Editing a minibinder against ribosomal protein bS16

The target is small ribosomal subunit protein bS16 from Bdellovibrionota: MVKIRLSRGGRKNSPIFTIVATSSRNSATGKFIERLGKYDPRSENILANIKTDRIAYWLGTGAELSDSVSSLFKKHKIDIK

The starting binder is: SEEEREALAQRYLFRADDLIEATVKRARREGRPATDAEGDAIRNALVKEMIEKHGFNAEEIEEFIEGFRIIWEILVNQ

Predicted starting complex, target first:
Amino acid sequence: MVKIRLSRGGRKNSPIFTIVATSSRNSATGKFIERLGKYDPRSENILANIKTDRIAYWLGTGAELSDSVSSLFKKHKIDIK
Amino acid sequence: SEEEREALAQRYLFRADDLIEATVKRARREGRPATDAEGDAIRNALVKEMIEKHGFNAEEIEEFIEGFRIIWEILVNQ
């Protein structure tokens, strides 16, 4: 099952998250299928490079957003078609 | 290797995200807010395992704690 989740992608003392598509197998190894965007809570552009078409594709295959990603998208008005 | 340690650290953040979500959902079902004590318990258990089982150093633990805090804030404020 594919789940769209927050992944740690930043450098030391600069926690930037990558939004990624993952599977159960990849989650167990800390790896992911595809990068879908960036989340930086310290930036004025808090959610950057959001690949809405790729996210819509994964959702169409039955993937789910994690609650953390879903909450961020709702708060920052990211509309996935 | 460094790649293996980063992947291992990422596994803990994925576990944290799942555990925080479950805790917040349970609190919602019970009609109450999730408490800081509940968050502390999850964080402390994962940190203990990271140190005892895998020997993560202080810097790696601080990075995990910061990531944990950010995810905690996202989910408790939704």
């Amino acid at each position: 099952m594919v789940k769209i989740r927050l992944s740690r992608g930043g450098r030391k003392n600069s926690p930037i998250f990558t939004i990624v598509a993952t599977s159960s197998r990849n989650s167990a190894t800390g790896k992911f299928i595809e990068r879908l965007g960036k989340y930086d809570p310290r930036s004025e552009n808090i959610l950057a490079n959001i690949k809405t078409d790729r996210i819509a594709y994964w959702l169409g295959t039955g993937a789910e957003l994690s609650d953390s990603v879903s909450s961020l998208f709702k708060k920052h008005k990211i509309d996935i078609k | 290797s460094e790649e293996e340690r980063e992947a291992l650290a990422q596994r803990y953040l994925f576990r944290a995200d799942d555990l925080i979500e479950a805790t917040v959902k349970r609190a919602r079902r019970e009609g109450r807010p999730a408490t800081d004590a509940e968050g502390d318990a999850i964080r402390n258990a994962l940190v203990k395992e990271m140190i005892e089982k895998h020997g993560f150093n202080a810097e790696e633990i601080e990075e995990f704690i910061e990531g944990f805090r950010i995810i905690w804030e996202i989910l408790v404020n939704q």

Every structure and binding effect described here is a computational prediction, not a measurement.

Would Phe14→Asn + Thr35→Ala hurt how this binder sticks to the target? No, likely no real effect, so the starting design remains the template, the best so far on which each trial builds. In the binder's first helix, Phe14 rests against target Arg5, Ser7, Thr22, Ser27 and Gly30, while Asn reaches only Arg5. Loop position 35 makes no steady contact either way. New polar contacts elsewhere may offset the lost packing.

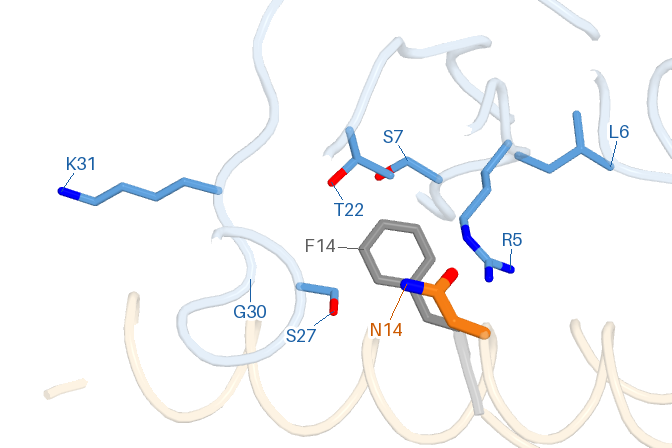
Phe14→Asn near target Arg5, Ser7, Thr22 and Ser27, with the old side chain gray, the new one orange and target residues blue. Only one of the repeated predictions is pictured each time, with dashes for its possible hydrogen bonds; the description keeps to bonds found in a majority of the models.

Glu59→Phe + Leu75→Arg: keep or toss, binding-wise? Toss; predicted binding worsens sharply. In the binder's third helix, Glu59 forms a salt bridge with target Lys12, and Leu75 lies against target Asp67 and Ser68. The edited binder cannot be placed reliably on the target, so there are no new contacts to explain the drop.

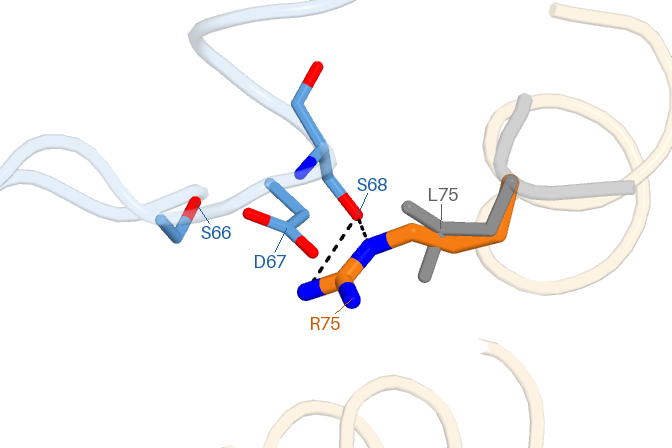
Leu75→Arg beside target Ser66, Asp67 and Ser68.

Quick sanity check on Gln10→Glu + Gln78→Ile: gain, loss, or wash? A large predicted loss. Glu10 preserves Gln's hydrogen bonds to target Ser7 and the Arg8 backbone but stops packing against Arg8 and Gly30. The binder's last residue, previously just grazing the target, now leans on its Ser71. These modest shifts do not explain so large a drop.

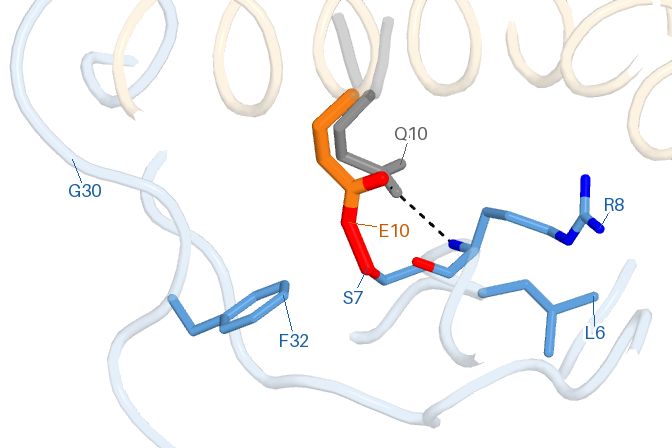
Gln10→Glu near target Ser7, Arg8 and Gly30.

Would Glu21→Phe + Ile70→Val hurt binding? Yes, it's predicted to hurt badly. Phe21 sits against target Asp67 as Glu did, without the like-charge repulsion. In the third helix, Ile70 spans target Pro15, Phe17 and Tyr39, whereas the shorter Val touches only Phe17. Thinner hydrophobic packing is a plausible cost, though either edit could be responsible.

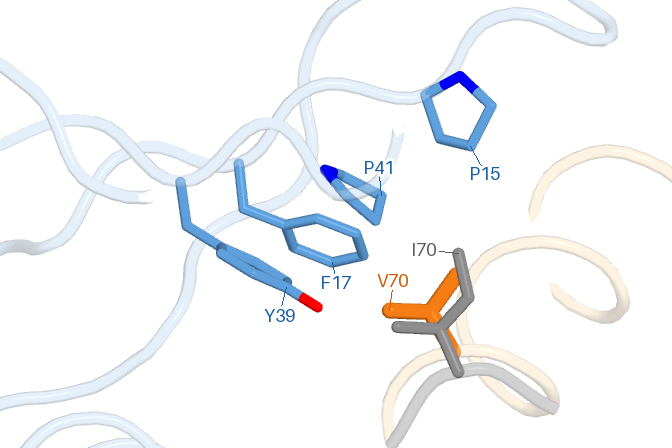
Ile70→Val facing target Pro15, Phe17, Tyr39 and Pro41.

Keep or toss Glu21→Asn + Gln78→Asn? Toss; modelled binding worsens. Asn21 replaces the repulsion from target Asp67 with a hydrogen bond, and Asn78 gains a hydrogen bond to target Ser71. Both look helpful locally, but binder Leu13 loses target Phe17, and binder Phe14 loses its backbone hydrogen bond to target Arg5, which may outweigh them.

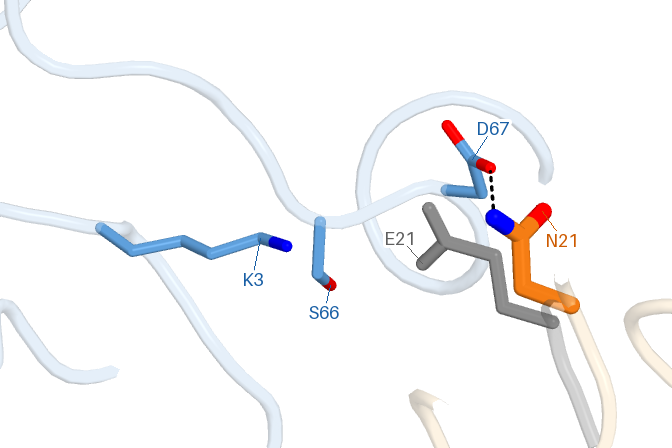
Glu21→Asn near target Lys3, Ser66 and Asp67.

Is Glu63→Asp + Gly67→Glu a gain, a loss, or a wash? A predicted gain, and this design becomes the template. Shortening binder residue 63 gives up its salt bridge to target Arg8. One helical turn along, Glu67 takes over that pairing and packs against target Arg8 and Phe17, where Gly barely reached Phe17. Filling this space probably helps, and Glu also suits a helix better than Gly does.

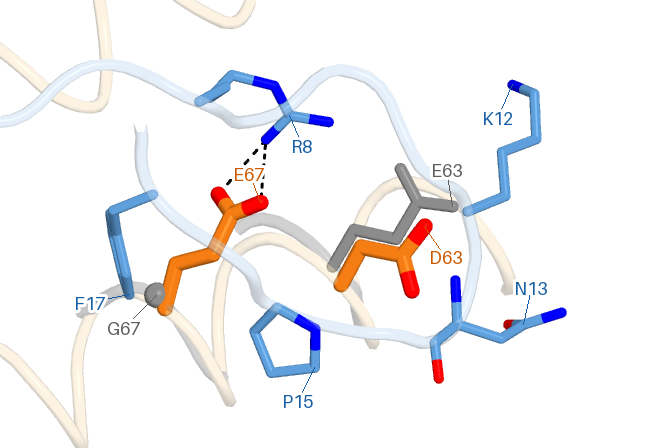
Glu63→Asp + Gly67→Glu near target Arg8, Lys12, Asn13 and Phe17.

Would Asp63→Gly + Ile74→His weaken the binder's hold? Yes, the prediction is much weaker binding. Gly63 loses Asp's faint contacts and may loosen the helix. Ile74 nestles against target Tyr39, Ser68 and Leu72; His adds contact with Ser71 and a hydrogen bond to the Leu72 backbone, but leaves Tyr39. A polar ring may be a poor fit for this largely hydrophobic spot.

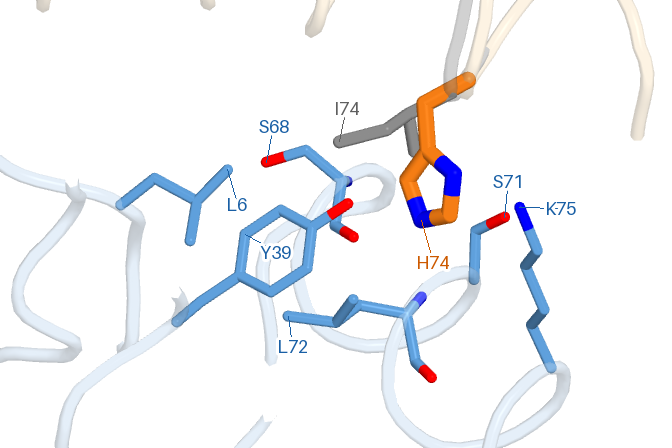
Ile74→His among target Tyr39, Ser68, Ser71 and Leu72.

Glu59→His + Glu67→Asp: keep or toss? Toss; binding is expected to worsen. Binder position 59 has no steady contact here, before or after. Binder Asp67 keeps the salt bridge to target Arg8 and still touches Phe17, but packing elsewhere and the hydrogen bond from binder Phe14 to target Arg5 slip away. The shorter acid, also a poorer helix former, may shift how the binder sits.

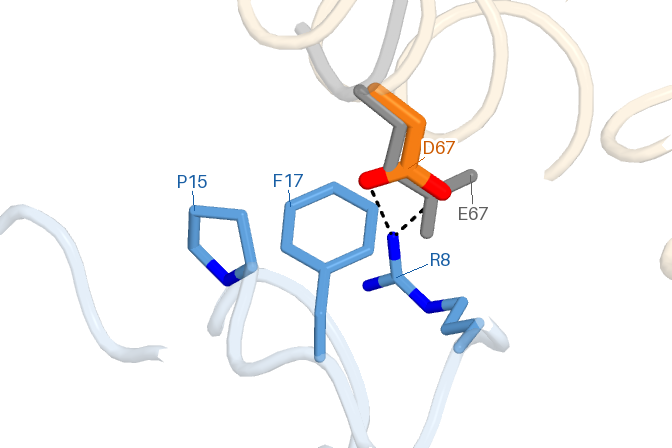
Glu67→Asp near target Arg8, Pro15 and Phe17.

Quick check on Ile74→Thr + Leu75→Ile: gain, loss, or wash? A predicted loss. Ile75 touches target Asp67 and Ser68 just as Leu did. Thr74 gains a backbone hydrogen bond to target Ser71 but, like His, drops Tyr39, again suggesting that this site prefers a sizeable nonpolar side chain. Binder Lys25 also loses its salt bridge to target Asp67.

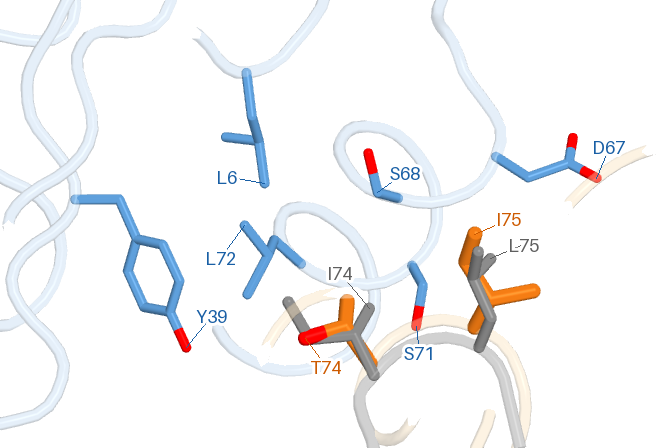
Ile74→Thr + Leu75→Ile near target Tyr39, Asp67, Ser68 and Leu72.

Would Phe14→Tyr + Asp17→His hurt? Yes, it's predicted to hurt a great deal. Tyr14 holds on to target Arg5 and Ser27 but loses Ser7, Thr22, Gly30 and the backbone hydrogen bond. His17 keeps Asp's hydrogen bond to target Ser68 and adds packing there. Asn14 shed even more packing without a net penalty, so crowding by the larger side chains, or losing the charge at 17, seems a likelier cause.

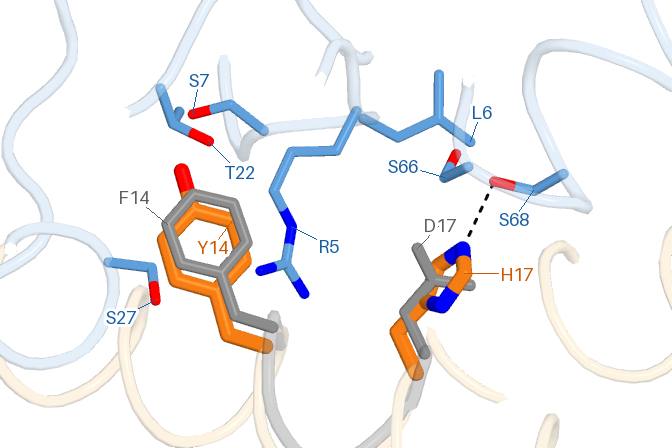
Phe14→Tyr + Asp17→His near target Arg5, Thr22, Ser27 and Ser68.

Ala7→Thr + Glu67→Leu: keep or toss, binding-wise? Either; predicted binding is about the same, and the template stays. Binder position 7 only brushes target Thr29 and Gly30 in both forms. Leu67 cannot form a salt bridge, but it covers target Pro15 and Ile16 as well as Arg8 and Phe17, while binder Asp63 picks up the pairing with Arg8. Filling position 67 may therefore matter more than placing a charge there.

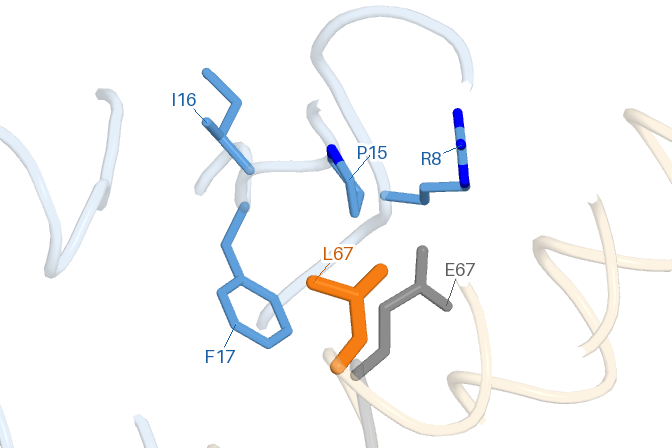
Glu67→Leu against target Arg8, Pro15, Ile16 and Phe17.

Gain, loss, or wash for Asp63→Glu + Ile65→Leu? A predicted gain, making this the new template. Where Asp63 only skimmed the target, the longer Glu restores a salt bridge to its Arg8, now alongside binder Glu67. Position 65 has no steady target contact, though Leu generally favors a helix more than Ile does. Either edit could contribute.

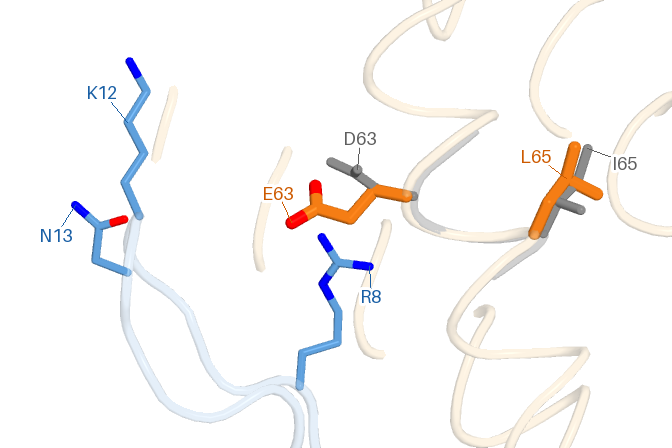
Asp63→Glu + Ile65→Leu, with target Arg8, Lys12 and Asn13.

Would Glu21→Lys + Gln78→Asn hurt how the binder sticks? Yes, a steep drop is predicted. In this template, Glu21 hydrogen-bonds to the backbone of target Asp67 despite their like charges. Lys loses that bond, forms no salt bridge with Asp67 and brings its positive charge near target Lys3, perhaps trading one repulsion for another. Asn78 settles against target Ser71 and may share the blame.

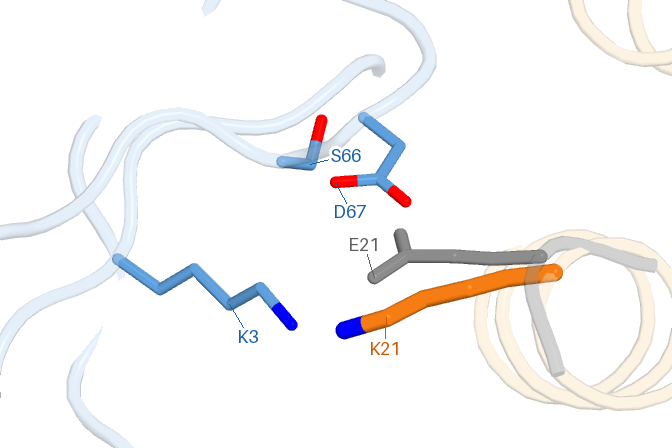
Glu21→Lys near target Lys3, Ser66 and Asp67.

Keep or toss Phe14→Asp + Glu67→Asp? Toss; computed binding worsens. Asp14 makes a salt bridge with target Arg5 but abandons the rest of the patch that Phe covered. Binder Asp67 still pairs with target Arg8 but no longer packs against it. Since the design with similarly small Asn14 held level, and Asp at 67 has already appeared in a weaker design, the shortening at 67 is a reasonable suspect.

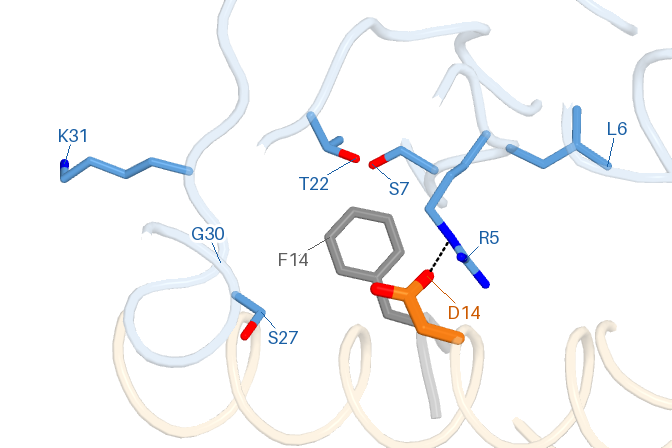
Phe14→Asp near target Arg5, Ser7, Thr22 and Ser27.

Quick sanity check on Glu6→Thr + Asp18→Tyr: gain, loss, or wash? A heavy predicted loss. In the binder's first helix, Glu6 forms a salt bridge with target Arg8, and Asp18 with target Arg5. Neither replacement makes steady contact. Leaving these arginines with fewer acidic partners probably accounts for the drop, though the edits' shares cannot be separated.

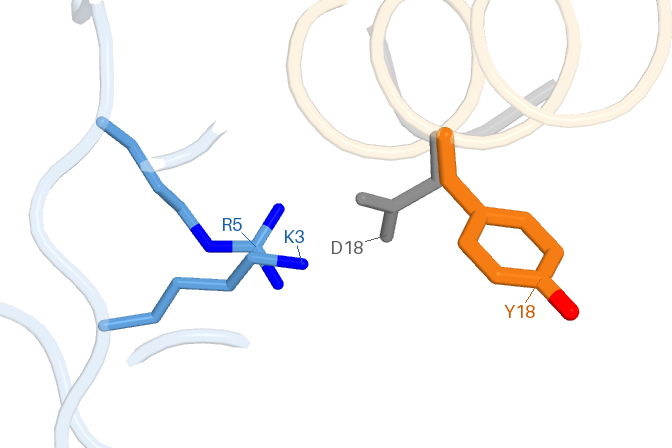
Asp18→Tyr near target Lys3 and Arg5.

Would Gln10→Glu + Glu63→Asp hurt binding? No, likely no real effect, and the template is unchanged. Glu10 again keeps the hydrogen bonds to target Ser7 and the Arg8 backbone while packing less, and Asp63 lets go of its salt bridge to Arg8. Binder Glu6 and Glu67 still pair with that arginine, which may make Glu63 dispensable. The result also hints that Leu65 helped earlier, and that Glu10 alone does not explain the drop seen with Ile78.

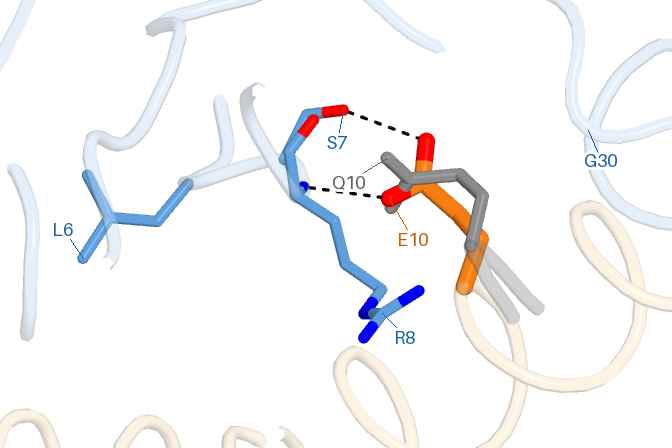
Gln10→Glu near target Leu6, Ser7, Arg8 and Gly30.

The best design overall comes from the Asp63→Glu + Ile65→Leu trial: SEEEREALAQRYLFRADDLIEATVKRARREGRPATDAEGDAIRNALVKEMIEKHGFNAEEIEEFLEEFRIIWEILVNQ

Because position 63 returns to Glu, the net change from the start is Ile65→Leu + Gly67→Glu. This design has a confidently modelled interface and is predicted to bind far better than the starting one.

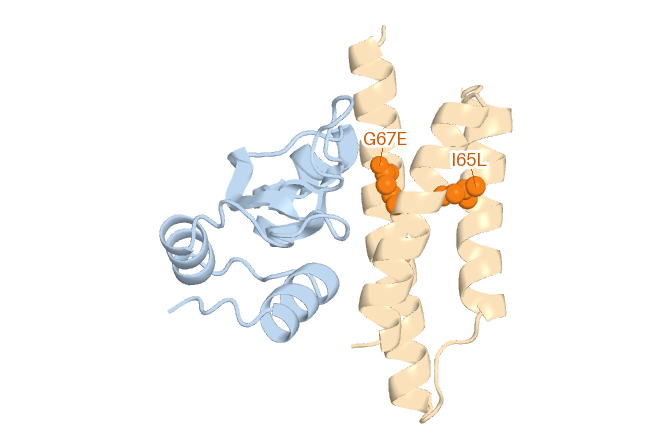
The whole final complex, with the target pale blue, the binder pale orange and side chains that differ from the start as orange spheres.

What does this target want from a binder? Edits came in pairs, so single-position preferences are inferences. The predictions favor acids facing the target's arginines: binder Glu6, Glu67 and, less critically, Glu63 around Arg8, and Asp18 at Arg5. Binder position 67 does best with a side chain long enough to pack against target Arg8 and Phe17, either Glu or Leu. They also favor nonpolar bulk along the third helix, with Ile70 and Ile71 on target Phe17, Ile74 on Tyr39 and Leu72, and Leu75 by Asp67 and Ser68, plus helix-friendly Leu65 away from the interface.

In the binder's first helix, the predictions support keeping hydrogen bonders at Gln10 and Asp17, Phe14 over the patch around target Arg5, and Glu21 and Lys25 by target Asp67, although Glu10 and Asn14 can be tolerated. They discourage Gly or Asp at binder position 67, a smaller residue at 70, polar residues at 74, Arg at 75, Tyr14 with His17, and replacing Glu21 or Gln78. Above all, they warn against giving up the acids at 6 and 18 together, or assuming that a new hydrogen bond will pay for lost packing.